Biochemist: The target is a bacterial CoA-binding protein, possibly just one domain of it: MPRGNNQKSPSSWSNPGLIREILEESRTVAVVGLSDKTFRPSHDVARFLIEHGYHVVGVNPNVDEILGAICYPTLAEVPEPIDVVCVFRRPEAVDAVVSEVIRLKIPYLWLQIGVVDEAAAQRAHEAGVKVVMNRCMKLELERQ

The starting binder is a nanobody, numbered sequentially rather than by an antibody scheme: EVQLVESGGGLVQAGGSLRLSCVASGIDVSGADLAWYRQPPGNERDWVATIYRGKAYYADSVKGRFTVSRDNAKNTLYLQMNSLEPEDTATYYCWDEDFEIWGQGTLVTVSS

The two are predicted to dock like this:
């Protein structure tokens, strides 16, 4: 397959090689929309990531700590390098997160199941961010 | 622009009832994950209730007394508060987790 086709638009936002790359290369995961409410999927996924050795930080303006992970009000306030931003937002809120990911020069963006905004994903991709969309980090880790 | 505006607060005697409203604009309430929080005077903001994927969840302190509901035609989230106690005195806020936006709040005072 020619390399030029991949630069214009990925044929799928779930490339297995990229998924494996993110899971193997990332240490620090910023979970946008991390919740202290156990019925939210972000809580379960963050717990799983912590149990599997990832350094998780949260983005939540209402709580200082969830599952032992320090929470910051915004992505920009995280005081350490972030490898991947893992997003639990409704699609309408994704574009603002993409803007911060680009500005902060974060290399990986992971949009969780149901978090689908094709235009935002394309914008991130065109800015050099490697994007996985509509996949679960926990489920993909279980498949490794 | 997403905005949330609460109303319906006021003074009520213990044992009474009150219904709060949160009118949303810029989002559809029918698909939103919205919550009620409250801040008692001089205290931190406490979670009260959440609608998440159409199901309601409640803090233990309000279960059985408070009910969350929606009116999609009016783009409004409601909090029905029954059997009110002085400890329910607080400013009540509507919260959208996805946009991380608070309303301005509505004051509820429960007198004995």
């Amino acid at each position: 397959m020619p390399r030029g086709n991949n630069q214009k638009s990925p044929s799928s936002w779930s490339n297995p090689g990229l998924i494996r790359e993110i899971l193997e290369e990332s240490r620090t995961v910023a979970v946008v929309g991390l919740s202290d409410k156990t019925f939210r999927p972000s809580h379960d996924v963050a717990r799983f990531l912590i149990e599997h050795g990832y350094h998780v930080v949260g983005v939540n303006p209402n709580v200082d700590e969830i599952l032992g992970a320090i929470c910051y009000p915004t992505l920009a306030e995280v005081p350490e390098p972030i490898d991947v931003v893992c997003v639990f937002r409704r699609p309408e809120a994704v574009d603002a997160v993409v803007s911060e990911v680009i500005r902060l020069k974060i290399p990986y963006l992971w949009l969780q199941i149901g978090v689908v905004d094709e235009a935002a994903a394309q914008r991130a991709h065109e800015a050099g961010v490697k994007v996985v969309m509509n996949r679960c980090m926990k489920l993909e880790l279980e498949r490794q | 622009e997403v905005q949330l505006v609460e109303s319906g607060g006021g003074l009520v005697q213990a044992g009474g009832s009150l219904r709060l409203s949160c009118v949303a604009s810029g989002i559809d309430v029918s698909g939103a994950d919205l919550a009620w929080y409250r801040q008692p005077p001089g205290n931190e903001r406490d979670w009260v209730a959440t609608i998440y994927r159409g199901k309601a969840y409640y803090a233990d302190s309000v279960k059985g007394r408070f009910t969350v509901s929606r009116d999609n035609a009016k783009n409004t989230l409601y909090l029905q508060m029954n059997s009110l106690e002085p400890e329910d005195t607080a400013t009540y806020y509507c919260w959208d987790e996805d946009f991380e936006i608070w309303g301005q709040g509505t004051l509820v005072t429960v007198s004995s």

What is the site like?

Structural biologist: It is mostly loops, around target residues S35 to P41, V59 to N62 and F88 to R90. Every structure and binding outcome here is computed, with nothing measured experimentally.

Biochemist: The starting design has no reliable pose, so its contacts are unknown. Does the CDR3 mutant F99G bind less well?

Structural biologist: Yes, it is predicted to. It also lacks a reliable pose, so contacts cannot explain why.

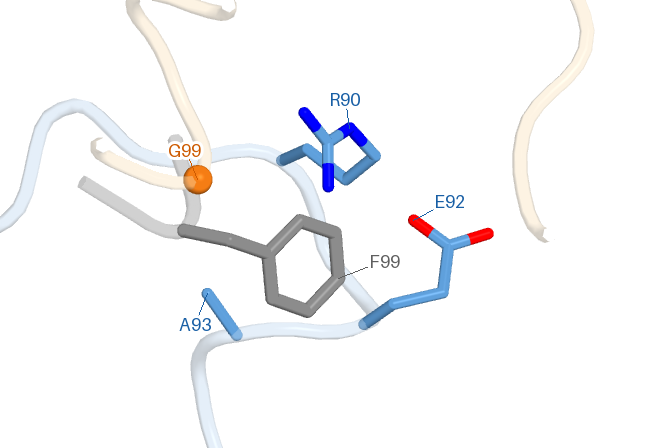
F99G near target R90, E92 and A93, with the old side chain gray, the new orange and target residues blue. Here and below, any dashes link polar atoms that lie close in one sampled model; a bond that most other predictions lack is treated as absent in the text.

Biochemist: Is Y57V, in CDR2 of the starting design, expected to keep, gain or lose binding?

Structural biologist: Likely to lose it, again without an interface to interpret.

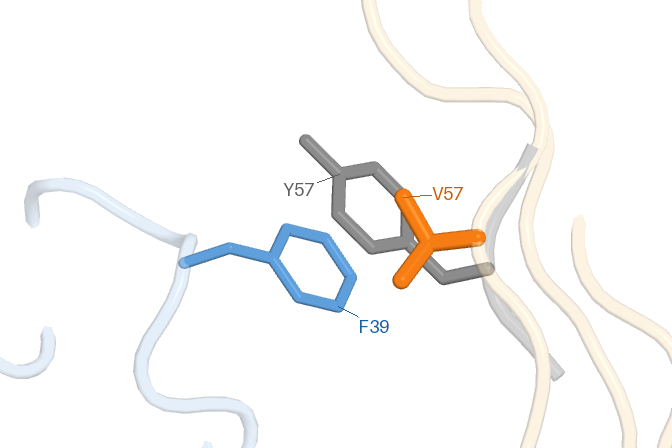
Y57V near target F39.

Biochemist: What does combining D28T in CDR1, K55R in CDR2, and F99G and E100W in CDR3 do to affinity?

Structural biologist: It raises predicted affinity greatly, and this mutant becomes the baseline. W100 rests against target V59, N60, P61 and R89, G99 grazes target R89 and R90, and T28 and R55 make no lasting contact. The broad indole may anchor the loop, but no substitution can be credited alone.

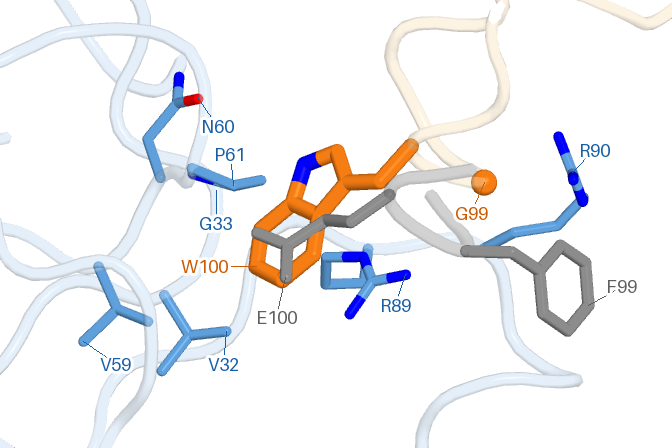
E100W and F99G with target V59, N60, P61, R89 and R90.

Biochemist: G99 only brushes those two arginines. Does G99R bind less well than this baseline?

Structural biologist: Yes, modelled binding weakens. R99 lies against target R90, which loses its salt bridge to binder D96. Repulsion between the positive charges is a likely cause.

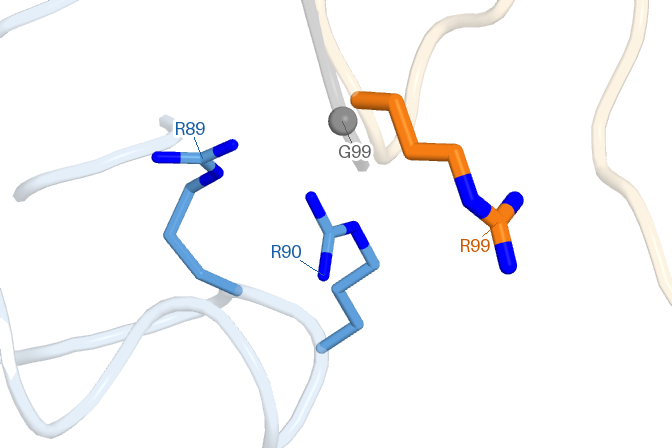
G99R beside target R89 and R90.

Biochemist: In CDR3, D98 forms a salt bridge with target R40, makes a backbone hydrogen bond to target R89 and touches target R90. Should D98Q keep, gain or lose binding?

Structural biologist: It is expected to lose binding. Glutamine retains the hydrogen bond and packing but not the salt bridge, suggesting that the charge matters. Framework Y37 also loses its hydrogen bond to target K37.

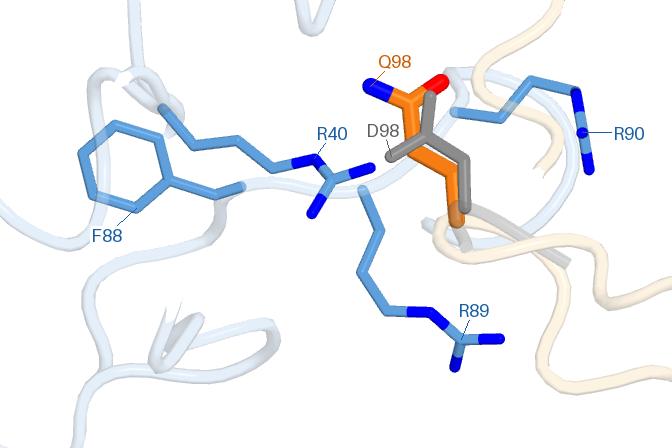
D98Q among target R40, F88, R89 and R90.

Biochemist: Binder D33 in CDR1 and D96 in CDR3 pair with target R40 and R90 respectively, while Y57 touches target F39 and W95 touches target N62. What do D33Q, Y57F, W95T and D96W do to affinity?

Structural biologist: They lower it sharply in the prediction, leaving no dependable pose. Removing two acids may contribute, but the effects cannot be separated.

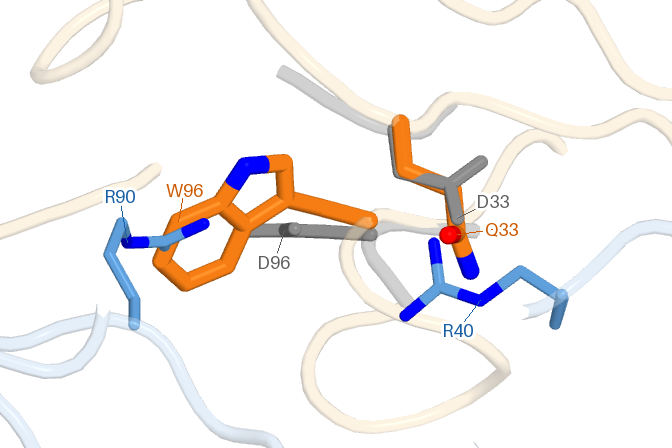
D33Q and D96W overlaid on the baseline pose, with target R40 and R90.

Biochemist: In CDR2, T50 meets target F39, and Y52 covers target F39, R40 and P41. Beside the bridging D98, binder E97 skims target S35, R40 and N60. Does a mutant with T50S, Y52M, E97F and D98Y bind less well?

Structural biologist: Yes, predicted binding is far weaker, with no settled pose. Trading acids for aromatics beside arginines may hurt, as may disturbing the CDR2 packing.

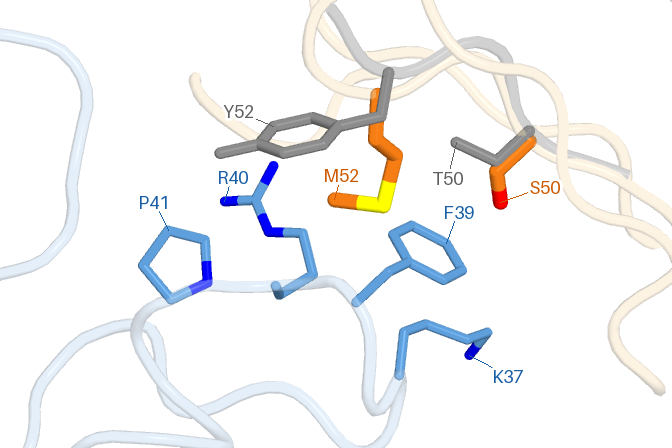
Y52M and T50S overlaid on the baseline pose, with target K37, F39, R40 and P41.

Biochemist: I27 in CDR1 grazes target R90. Should I27V, with Y52T, D98G and W100H at the contacts already described, keep, gain or lose binding?

Structural biologist: Likely to lose it, and the modelled nanobody moves elsewhere. T52 hydrogen-bonds to target E21, H100 to target S9 and S11, G98 brushes target Q122 and H125, and V27 has no steady partner. Presumably too little remains to hold the original site.

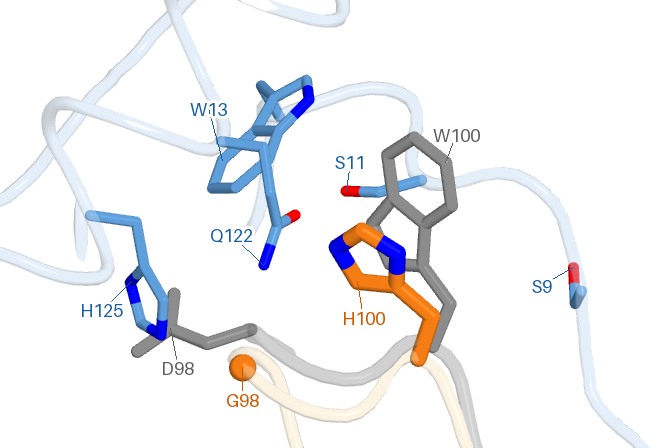
W100H and D98G with target S9, S11, W13, Q122 and H125, the baseline binder overlaid on the mutant's pose.

Biochemist: Binder D33 lies against target R40 and forms a salt bridge with it. What does D33A do to affinity?

Structural biologist: It raises predicted affinity and joins the baseline. A33 still touches target R40, I27 settles against target R90, and E97 gains a hydrogen bond to target S35, despite nearing the like-charged target D36. Binder Y37 loses a hydrogen bond to target N62. Perhaps a small neutral residue lets the CDR3 acids arrange themselves better around the arginine.

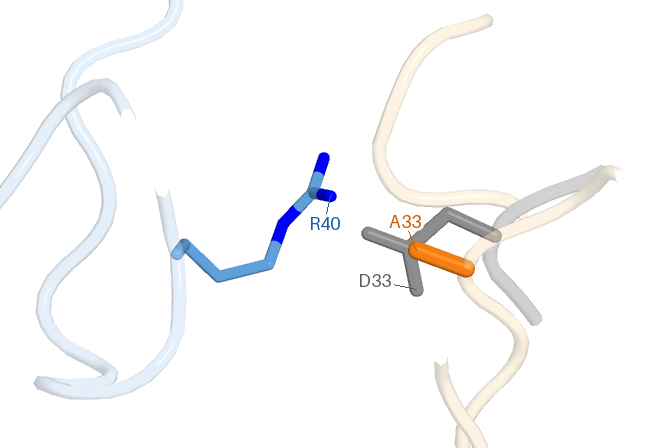
D33A beside target R40.

Biochemist: E97 now has that hydrogen bond plus a salt bridge to target R40. Does E97P bind less well?

Structural biologist: Yes, far less well in the prediction, with no trustworthy pose. Proline's side chain can make neither interaction and might distort the loop.

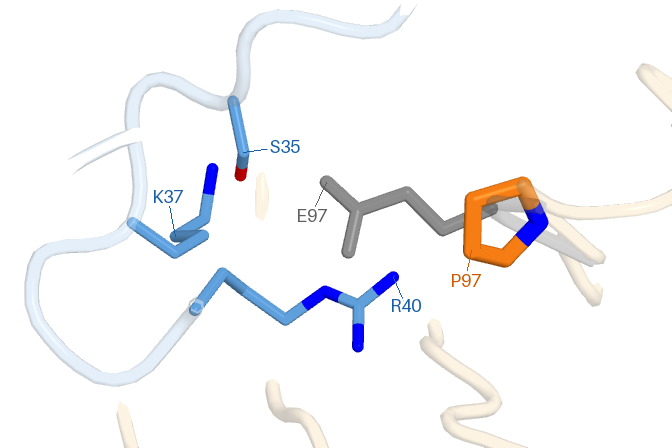
E97P overlaid on the baseline pose, with target S35, K37 and R40.

Biochemist: Is E97L, replacing the same glutamate, expected to keep, gain or lose binding?

Structural biologist: To lose a great deal, again without a clear pose. Leucine lacks proline's backbone constraint, so the missing carboxylate is the likelier shared cause.

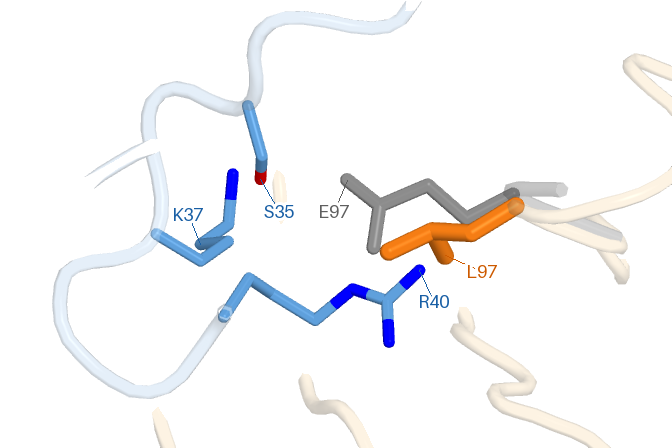
E97L overlaid on the baseline pose, with target S35, K37 and R40.

Biochemist: D98 bridges to target R40 and now makes backbone hydrogen bonds with target R89 and R90. What does D98Y alone do to affinity?

Structural biologist: Computed affinity falls steeply, and the pose becomes uncertain. Like glutamine, tyrosine removes the charge, and its bulk may also crowd the loop.

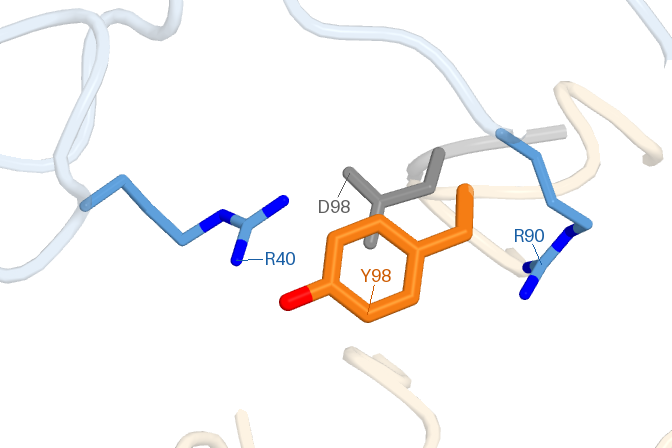
D98Y overlaid on the baseline pose, with target R40 and R90.

Biochemist: R53 in CDR2 has no persistent target contact. Does R53Q bind less well?

Structural biologist: No, it is predicted to bind better and is carried forward. Q53 has no steady partner either, so contacts don't explain the gain. Less positive charge near a basic site might help.

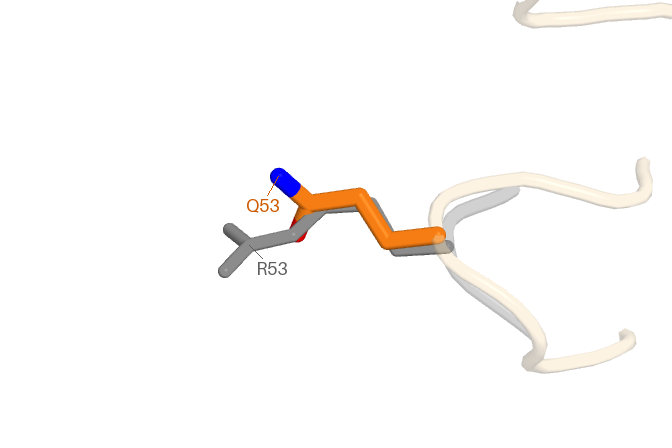
R53Q, with no target residue close enough to draw.

Biochemist: T50 and Y57 touch target F39, W95 touches target N62, and G99 now makes a backbone hydrogen bond to target R89. Should T50M, Y57I, W95T and G99Y together keep, gain or lose binding?

Structural biologist: A large loss is expected, with no convincing pose. Tyrosine may fit poorly where glycine sits, but any of the four could be responsible.

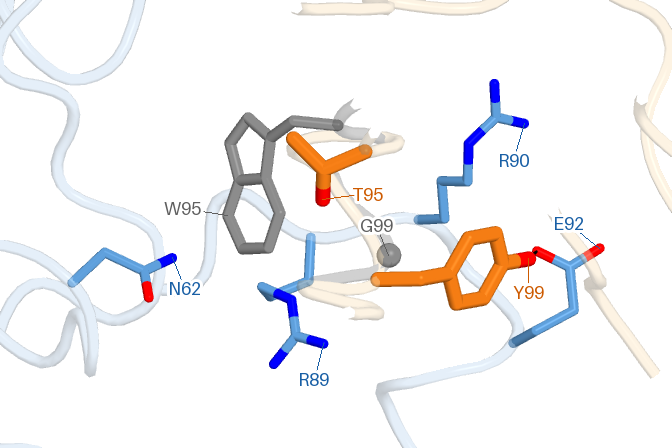
G99Y and W95T with target N62, R89, R90 and E92.

Biochemist: With Y57 resting on target F39, what does Y57V do to affinity in this baseline?

Structural biologist: Nothing meaningful: predicted affinity holds steady, and the baseline keeps tyrosine. V57 touches target K37 and F39, while binder R55 gains contact with that phenylalanine and framework W47 loses it. Such repacking may compensate here, though the same substitution hurts the starting design.

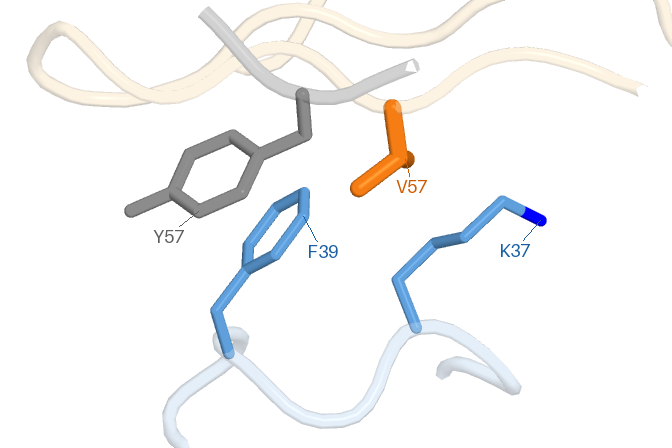
Y57V beside target K37 and F39.

Biochemist: A33 and E97 contact target R40, T50 meets target F39, and W100 lies on target V59 to P61 and R89. Does a mutant with A33Y, T50W, E97D and W100Q bind less well?

Structural biologist: Yes, modelled binding is much weaker, and no pose is secure. Crowding, a shorter acid and the missing indole are all plausible causes.

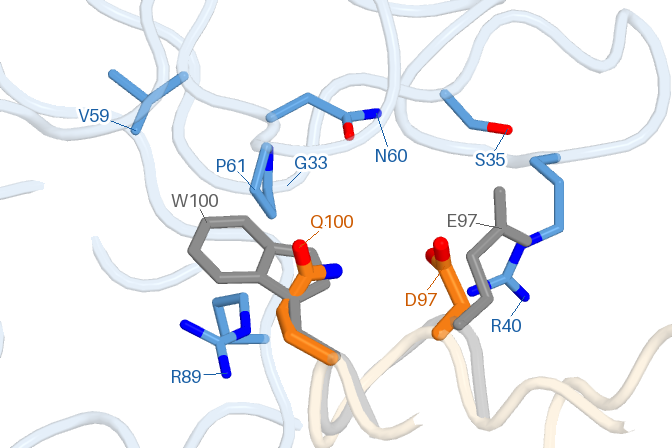
W100Q and E97D overlaid on the baseline pose, with target S35, R40, V59, N60, P61 and R89.

Biochemist: I27 leans on target R90. Is I27E expected to keep, gain or lose binding?

Structural biologist: Likely to lose it. E27 only grazes target R90, forming no salt bridge, and G99 loses its hydrogen bond to target R89. Nonpolar packing seems more useful here than another acid.

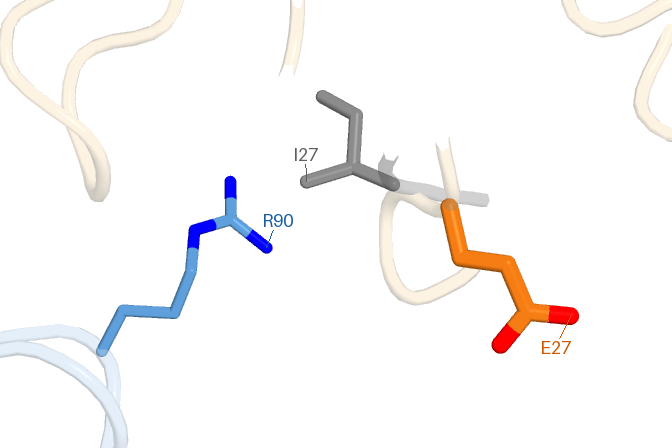
I27E beside target R90.

Biochemist: Which design is best overall?

Structural biologist: The one carrying D28T, D33A, R53Q, K55R, F99G and E100W, with a confidently modelled interface and far better predicted binding than the start: EVQLVESGGGLVQAGGSLRLSCVASGITVSGAALAWYRQPPGNERDWVATIYQGRAYYADSVKGRFTVSRDNAKNTLYLQMNSLEPEDTATYYCWDEDGWIWGQGTLVTVSS

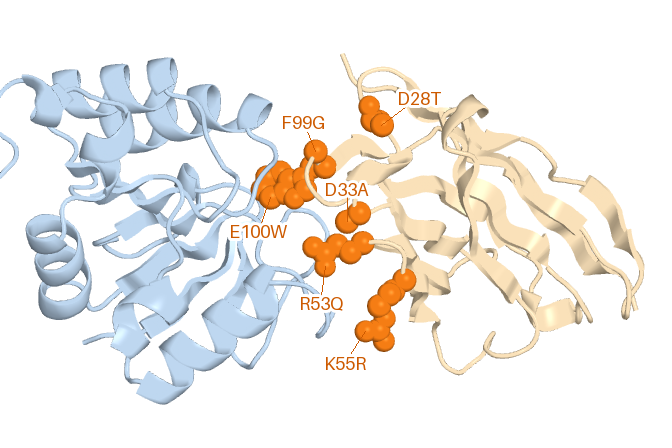
The final complex, with the target pale blue, the binder pale orange and side chains that differ from the start as orange spheres.

Biochemist: So what does this target want from a binder?

Structural biologist: The predictions favor an acidic CDR3, with D96 facing target R90 and both E97 and D98 engaging target R40. Next come glycine at 99 and a broad aromatic, W100, against target V59 to P61 and R89, although D96 and W100 are never changed alone. Binder W47, T50, Y52 and Y57 surround target F39, with valine tolerated at 57.

They also favor nonpolar I27, small A33 and neutral Q53. Avoid removing the charge at 97 or 98, placing arginine at 99, or assuming that any acid near an arginine helps: at binder positions 27 and 33, the nonpolar residue fares better.